# Antibody Fv designs against a RecO N-terminal domain protein

The target is the DNA replication/recombination mediator RecO N-terminal domain-containing protein from Nitrospinaceae.

Target sequence: MALYKTRAIVLKSINLSESDRLVTFLTENSGKIKCVAKGARKVKNQFWGSLEPMSQVNLIYFGKENQNLYRLNQADIIDSSQLSAKILKKFIKEYIFWS

Starting Fv, numbered sequentially along each chain: VH: DVQLQESGPSLVKPSQTLSLTCSVTGDSVADNDWSWIRKFPGNRLEYMGYVDWDGDTGYNPSLKSRISITRDTSKNQYYLDLNSVTTEDTATYYCANGYADYWGQGTLVTVSA VL: DIVLTQSPATLSVTPGNSVSLSCRASQSISDYLHWYQQKSHESPRLLIKFADELESGIPSRFSGSGSGTDFTLSINSVETEDFGMYFCQQVAPNIYTFGGGTKLEIK

This is the structural model for those sequences.
């Protein structure tokens, strides 16, 4: 079990139970991952607005390498001056050209 | 609220393919992750696998050469195919959403000559 | 593969008494463990998420504890509606596994 830190873009956020969300991220170096965002459906939650599709975030998540599901610890929206060209290029290539 | 309903044959012969359908109402198959789980005689549960909102799948290693989970978002359904069944595949099969907080009623499938 | 061992296999209890059900993992799964109840002729029902988080709508007499390899489901003052099967499920590695279950029955 380890903490991982990476830049990512939110691909999808779906409801999981009454209070949580299941969020899929495209990470800079680790491909697509899924995280449980505990409490993310509550009015006062720590993720306020950062888990919407196409958001770019600084992501901290917890689990084992190659785990099917991680726990989301933190997702903070990236300042535009810190945007990752690598993630944006990968997102455009893999998810925009297919629509 | 979300409702899931399994359908398919209740009797399958050994060596054939078991094919089940899960019909989903109250949610879109395209917008969620979906699972198949089975319960053997004697009350043992086995997680079989999933298909996610993006169409990616993950399978139990004990089944990975025999199992296929697919979906049809236009019909709001997802499917289980289990190849080369034996009597040991006799079980009640459940569909469920990704982390199994909503379950179907289950359908008993018997594998017998 | 992670094996979950539930004990006891059967637990007989008089309504009103409290019980504890055990689930033990073959390797550490942190708090990535769920508890389910299945009554006769019903589908499983999620009770506890991530070892100790009570699912919405579940009575407060249910509680979970543990981390790593040893987990406990506790039921304070068992009610007649609580009899049935209880399963733990790990959600940490690539494919989830279930414990063998504990049957809670009236003494």
């Amino acid at each position: 079990m380890a903490l991982y830190k990476t830049r990512a873009i939110v691909l999808k956020s779906i409801n999981l139970s009454e209070s949580d969300r299941l969020v899929t991220f495209l990470t800079e170096n680790s491909g697509k991952i899924k995280c449980v965002a505990k409490g993310a459906r509550k009015v006062k939650n720590q993720f306020w607005g950062s888990l919407e599709p196409m958001s770019q975030v600084n992501l901290i998540y917890f689990g084992k390498e190659n785990q099917n599901l991680y726990r989301l610890n933190q997702a903070d929206i990236i300042d535009s001056s810190q945007l990752s060209a690598k993630i944006l290029k990968k997102f455009i290539k893999e998810y925009i050209f297919w629509s | 609220d979300v409702q899931l309903q399994e359908s398919g044959p209740s009797l399958v012969k050994p060596s054939q393919t078991l094919s089940l359908t899960c019909s989903v109402t109250g949610d879109s198959v395209a917008d969620n992750d979906w699972s198949w789980i089975r319960k053997f005689p004697g009350n043992r549960l086995e997680y079989m696998g999933y298909v996610d909102w993006d169409g990616d799948t993950g399978y139990n290693p004990s089944l990975k050469s025999r199992i296929s989970i697919t979906r049809d978002t236009s019909k709001n359904q997802y499917y289980l195919d289990l190849n080369s069944v034996t009597t040991e595949d006799t079980a009640t099969y459940y569909c469920a959403n990704g982390y199994a907080d909503y379950w179907g009623q289950g359908t008993l499938v018997t594998v017998s000559a | 593969d992670i094996v979950l061992t539930q004990s006891p296999a059967t637990l007989s209890v008089t309504p009103g008494n409290s019980v504890s059900l055990s689930c033990r993992a073959s390797q550490s799964i942190s708090d990535y463990l769920h508890w389910y109840q299945q009554k006769s002729h019903e589908s499983p029902r999620l009770l506890i998420k991530f070892a100790d988080e009570l699912e919405s709508g579940i009575p407060s007499r249910f509680s979970g504890s543990g981390s790593g390899t040893d987990f406990t489901l506790s039921i304070n003052s068992v009610e007649t509606e609580d009899f049935g099967m209880y399963f733990c499920q790990q959600v940490a590695p690539n494919i989830y596994t279930f414990g063998g279950g504990t049957k809670l029955e009236i003494k």

All structures and binding effects described here are computed, not measured.

## The heavy-chain acidic patch

Design 1 applies VH D33V, Y50I and D54F to the starting Fv and ranks far lower. In the start, VH D33 and D54 form salt bridges with target K34 and K32, while VH Y50 only grazes K34 and N68. The variant has no reliable pose, but three greasy side chains plausibly make poor company for these lysines.

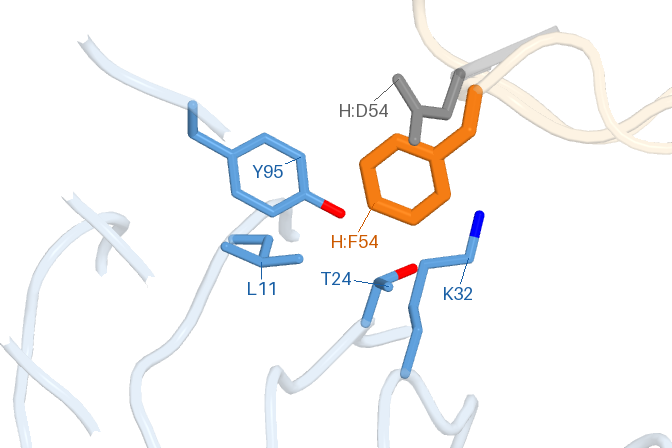
VH D54F, overlaid on the earlier pose near target L11, T24 and K32, with the old side chain gray, the new one orange and target residues blue. Dashes in these pictures mark polar contacts in a single prediction; a bond that most other predictions lack is treated as absent in the text.

Design 2 combines VH Y50L and D56N with VL S28K, and it underperforms the start in silico. Asparagine lacks the charge that pairs VH D56 with target K32, and the new lysine replaces a serine that brushes target K64. Both could hurt electrostatically, though the pose is too uncertain to tell.

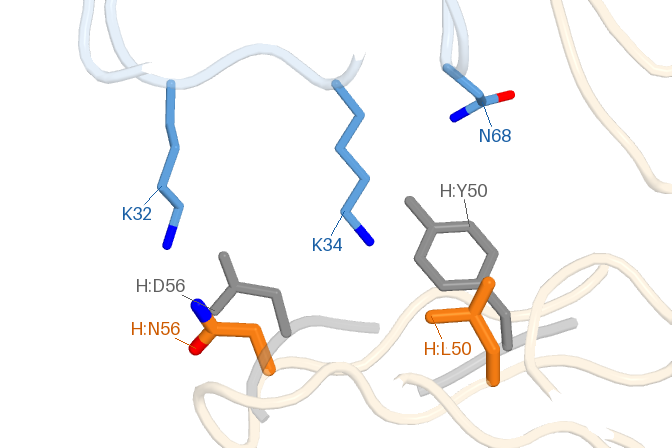
VH Y50L and D56N with target K32, K34 and N68.

## Aromatics around target L69

Design 3, with VH Y50E, VH D54A and VL Y32F, is predicted to strengthen binding and becomes the running best. VL Y32 hydrogen-bonds to the backbone of target F62 and R71; without the hydroxyl, the ring lies against L69 and Y70 instead. VL F50, V91 and A92 also gain contacts along target Q67 to L69. VH E50 puts an acid near target K34, though contact is slight, and VH A54 gives up the K32 salt bridge, which is evidently dispensable in this combination.

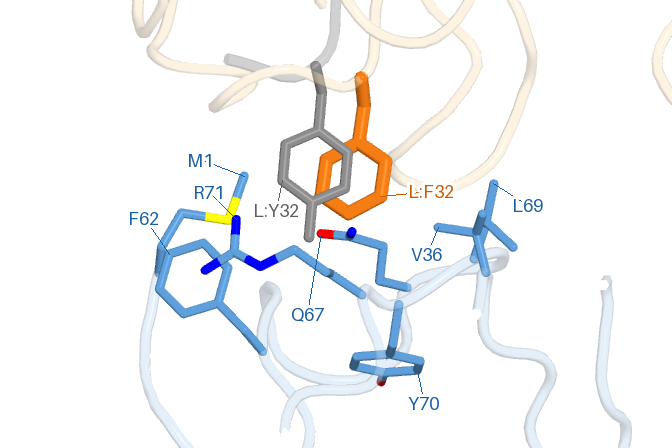
VL Y32F with target F62, L69, Y70 and R71.

Design 4 tries VL D31W, F32Y and F50L and is far inferior to the running best by the score. The edits remove an acid paired with target K38, restore the hydroxyl at VL 32, and take away a ring resting on target L16, V36, K38 and L69. No dependable pose emerges to separate these effects.

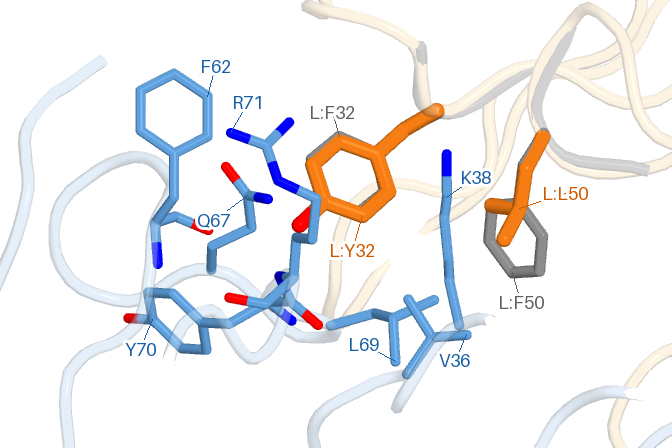
VL F50L and F32Y, overlaid on the earlier pose near target V36, K38, L69 and Y70.

Design 5 makes VH Y99L, VL S56G and VL Y96I; it ranks higher, and all three edits carry forward. VH 99 keeps target L69 and trades L22 for L16, so leucine seems well suited to this aliphatic patch. VL G56 still hydrogen-bonds to target E18, using its backbone. VL I96 drops the tyrosine's bond to target N68, while VL V91 takes over packing against L69 from VL F50.

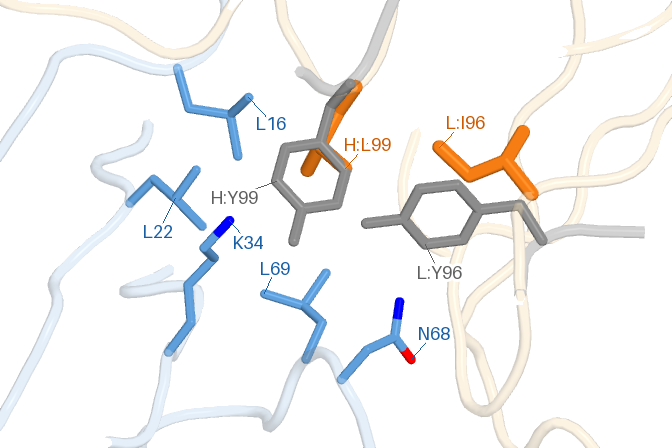
VH Y99L and VL Y96I with target L16, L22, N68 and L69.

## The basic rim and CDR-L2

Design 6 pairs VH D56E with VL D31N and is computed to be strongly unfavorable. The longer VH E56 keeps its salt bridge to target K32. VL N31, however, loses the aspartate's bridges to target K38 and R71, and CDR-L3 sheds several contacts along Q67 to L69. The missing charge is the likelier cause.

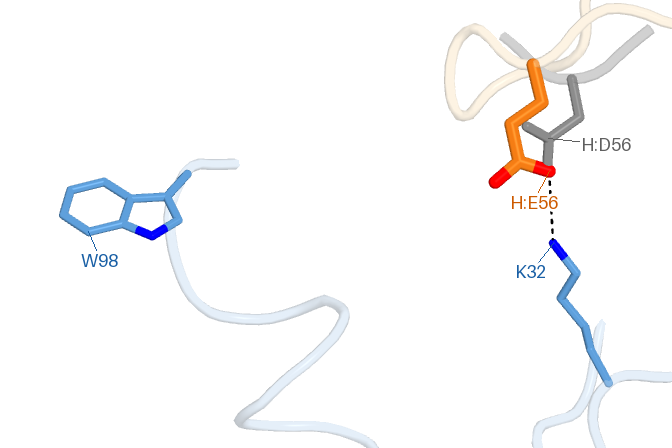
VH D56E with target K32 and W98.

With VH D31I, VH A54G and VL D31P, design 7 ranks far below the running best. VH A54 has no stable contact to lose, but VH D31 pairs with target K12, and VL D31 with K38 and R71. The variant cannot be placed reliably, so blaming the lost acids is an inference.

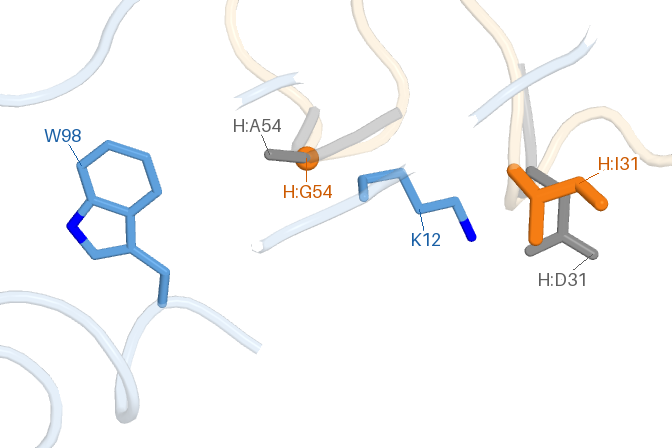
VH D31I and A54G, overlaid on the earlier pose near target K12 and W98.

Design 8, VL F50Y plus V91Y, ranks about level, and the running best stays. VL Y50 keeps target V36 and K38 and adds a hydrogen bond to D20, but leaves L16. VL Y91 still touches target L69, without the valine's backbone bond to N68. Gains and losses may simply cancel.

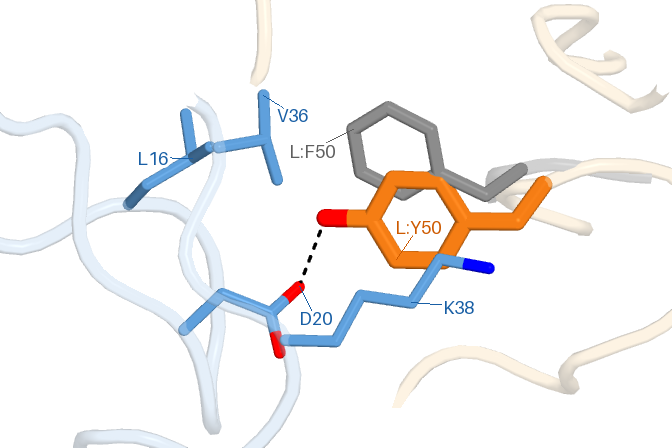
VL F50Y with target L16, D20, V36 and K38.

In design 9, VH D31E and D33Q are predicted to weaken binding greatly. VH E31 preserves the bridge to target K12, whereas VH Q33 offers K34 only a neutral hydrogen bond. That lysine also loses its bridge to VH E50 and pairs with VH D52 instead. The disturbed charge network around target K34 is the more plausible explanation.

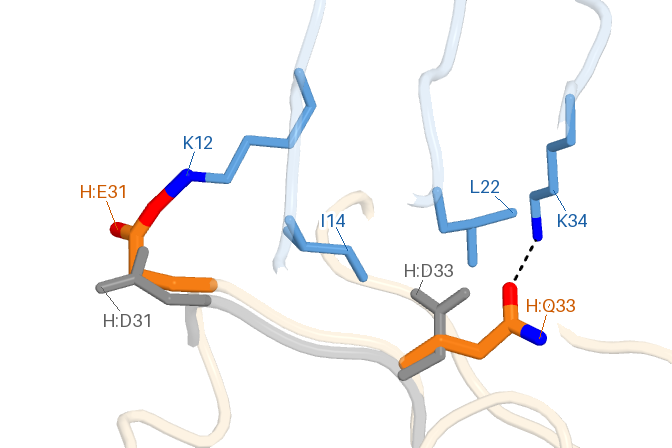
VH D33Q and D31E with target K12 and K34.

Design 10 introduces VH A30G and VL F50W, outperforms the running best in silico, and replaces it. VH 30 only skims target K12 either way. VL W50 keeps the phenylalanine's packing against target L16, V36 and K38 and adds a hydrogen bond to D20. The indole thus supplies a donor without abandoning L16, as the tyrosine in design 8 does. That could explain the gain, although the glycine may contribute.

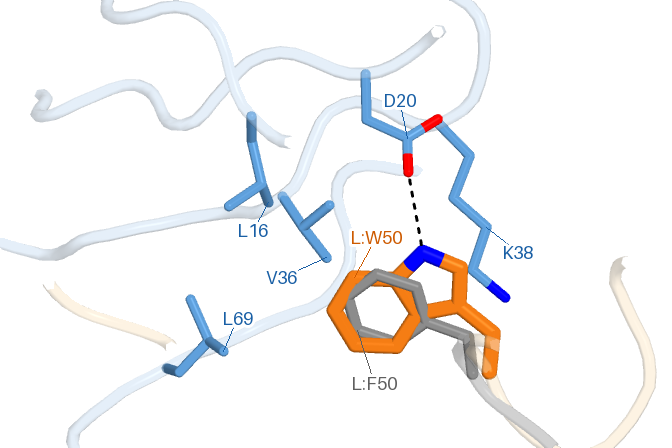
VL F50W with target L16, D20, V36 and K38.

## The target S17 loop and neighboring surfaces

Design 11 carries VH L99I, VH D101E and VL G56L, and it ranks lower. VH I99 touches target L16 but no longer L69, perhaps because isoleucine branches closer to the backbone. VH E101 keeps the bond to the target S17 backbone. VL L56 settles against target E18, while neighboring VL E55 loses its contacts with S17 and E18.

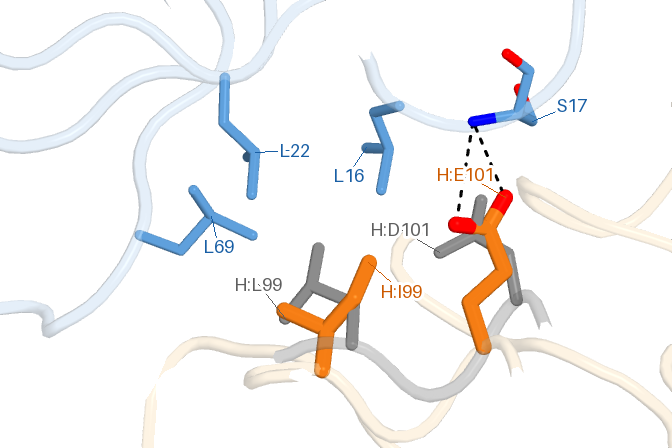
VH D101E and L99I with target L16, S17 and L69.

VL F32H and G56E make design 12 far inferior by the score. VL F32 lies against target M1, Y70 and R71, whereas the more polar histidine only brushes Q67 and L69. VL E56 puts a negative charge beside target E18, and VL E55 again loses its hold on that loop. Poorer packing and repulsion probably both contribute.

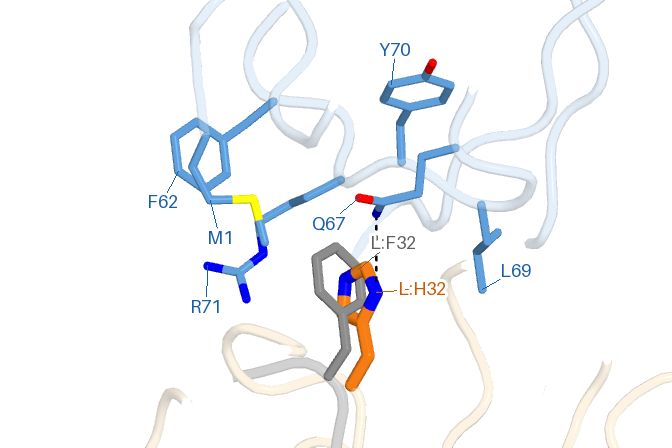
VL F32H with target M1, Q67, L69, Y70 and R71.

Design 13 combines VH D31E, VH D33P and VL E53Y and underperforms by a wide margin in silico, with no trustworthy pose. Tyrosine should relieve the like-charge encounter between VL E53 and target D20. Proline, though, cannot replace the salt bridge from VH D33 to target K34 and may distort the loop. VH D31E, also present in design 9, cannot be cleared either.

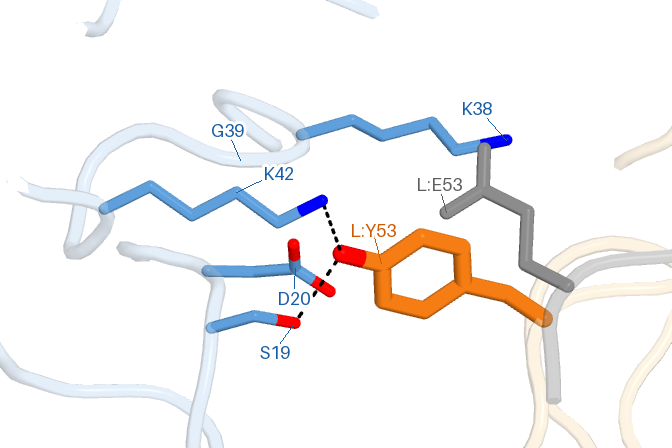
VL E53Y with target S19, D20 and K38.

Design 14, with VH L99F, VL G56N and VL P93K, ranks far lower. VH F99 adds target L22 to the leucine's L16 and L69, and VL N56 hydrogen-bonds to target E18. But VL K93 keeps only target Q67, losing the proline's contacts with M1 and K64, and the bridge from VH E50 to target K34 disappears. The new contacts apparently do not offset these losses and an added positive charge near a basic surface.

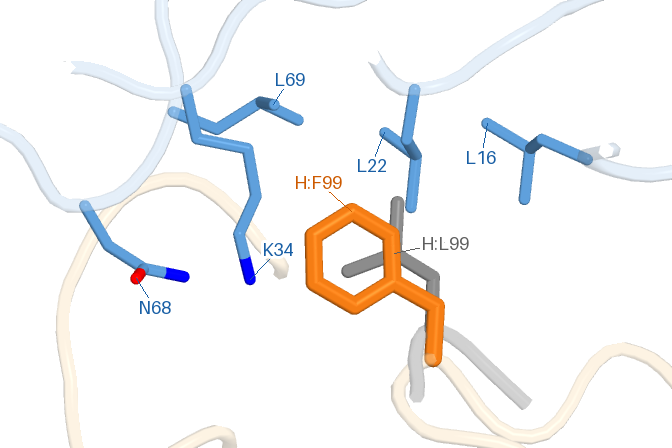
VH L99F with target L16, L22 and L69.

In design 15, VH D101N and VL F32L are computed to be very unfavorable. VH N101 loses the aspartate's bond to the target S17 backbone and merely grazes L16. VL L32 leaves target M1, Y70 and R71 for a faint contact with Q67, and VL D31 loses its bridge to R71. Together with design 12, this suggests that VL 32 needs a flat, nonpolar ring.

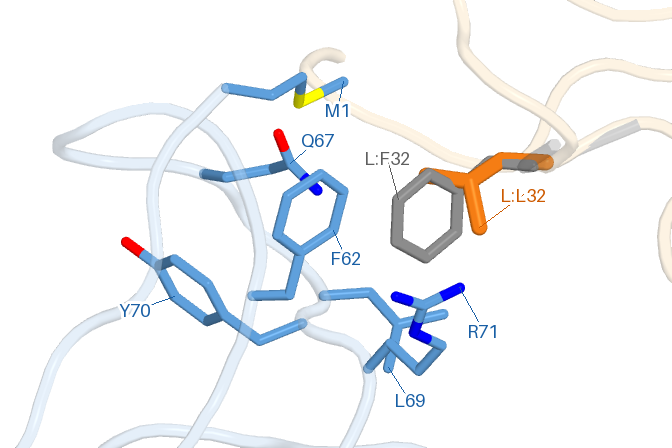
VL F32L with target M1, Q67, Y70 and R71.

## The two tryptophan sites

Design 16 makes VH W53Y and VL W50F and is predicted to weaken binding sharply. VH Y53 retains packing against target K12, I14 and T24, but loses L11 and the hydrogen bond to T24. VL F50 keeps target V36 and K38 while losing L16 and the bond to D20. Both indoles seem to offer reach and a well-placed donor, though their shares cannot be separated.

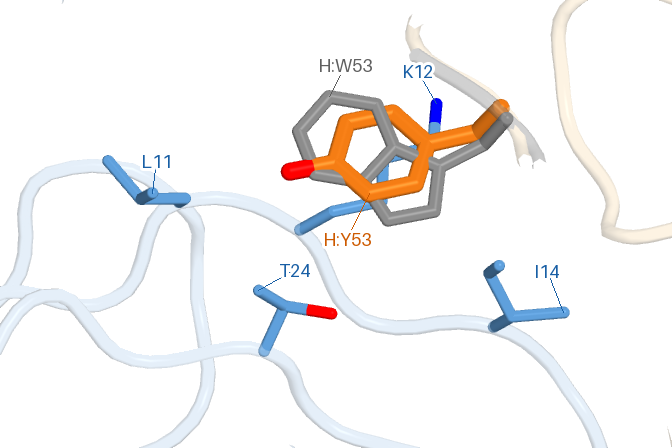
VH W53Y with target L11, K12, I14 and T24.

## The whole interface

Design 10 is the overall best, ranking far above the start with a confidently modelled interface. It carries VH A30G, Y50E, D54A and Y99L, and VL Y32F, F50W, S56G and Y96I.

Final sequence: VH: DVQLQESGPSLVKPSQTLSLTCSVTGDSVGDNDWSWIRKFPGNRLEYMGEVDWAGDTGYNPSLKSRISITRDTSKNQYYLDLNSVTTEDTATYYCANGLADYWGQGTLVTVSA VL: DIVLTQSPATLSVTPGNSVSLSCRASQSISDFLHWYQQKSHESPRLLIKWADELEGGIPSRFSGSGSGTDFTLSINSVETEDFGMYFCQQVAPNIITFGGGTKLEIK

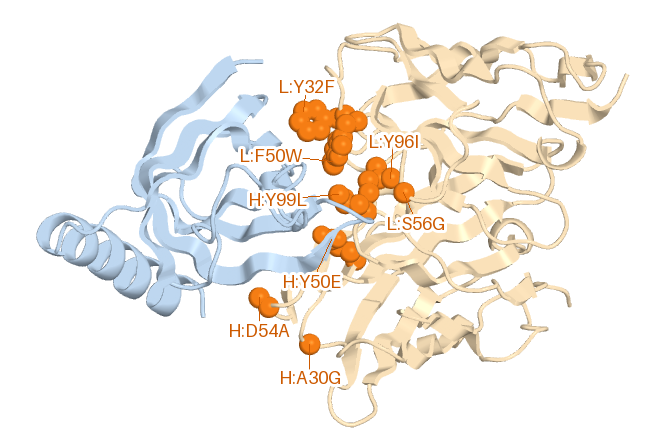
The final complex, with the target pale blue, the binder pale orange and side chains that differ from the start as orange spheres.

Every design changes several residues, so single-position preferences are inferred. The predictions favor acids facing the target's basic residues: VH D31 at K12, VH D33 and E50 at K34, VH D56 at K32, and VL D31 at K38 and R71. They favor tryptophan at VH 53, covering target L11, K12, I14 and T24, and at VL 50, spanning L16, V36 and K38 while bonding to D20.

VH L99 suits target L16 and L69, VL F32 suits M1, Y70 and R71, and VL V91, A92 and P93 line the stretch from K64 to L69. At the target's S17 loop, the favored arrangement is VH D101 bonding to the backbone, VL K49 pairing with D20, and a small VL G56 beside E18.

The predictions argue against neutralizing VH D33 or VL D31, shrinking the tryptophans, or replacing VL F32 with histidine or leucine. They also disfavor larger or acidic side chains at VL 56 and new lysines near target K64.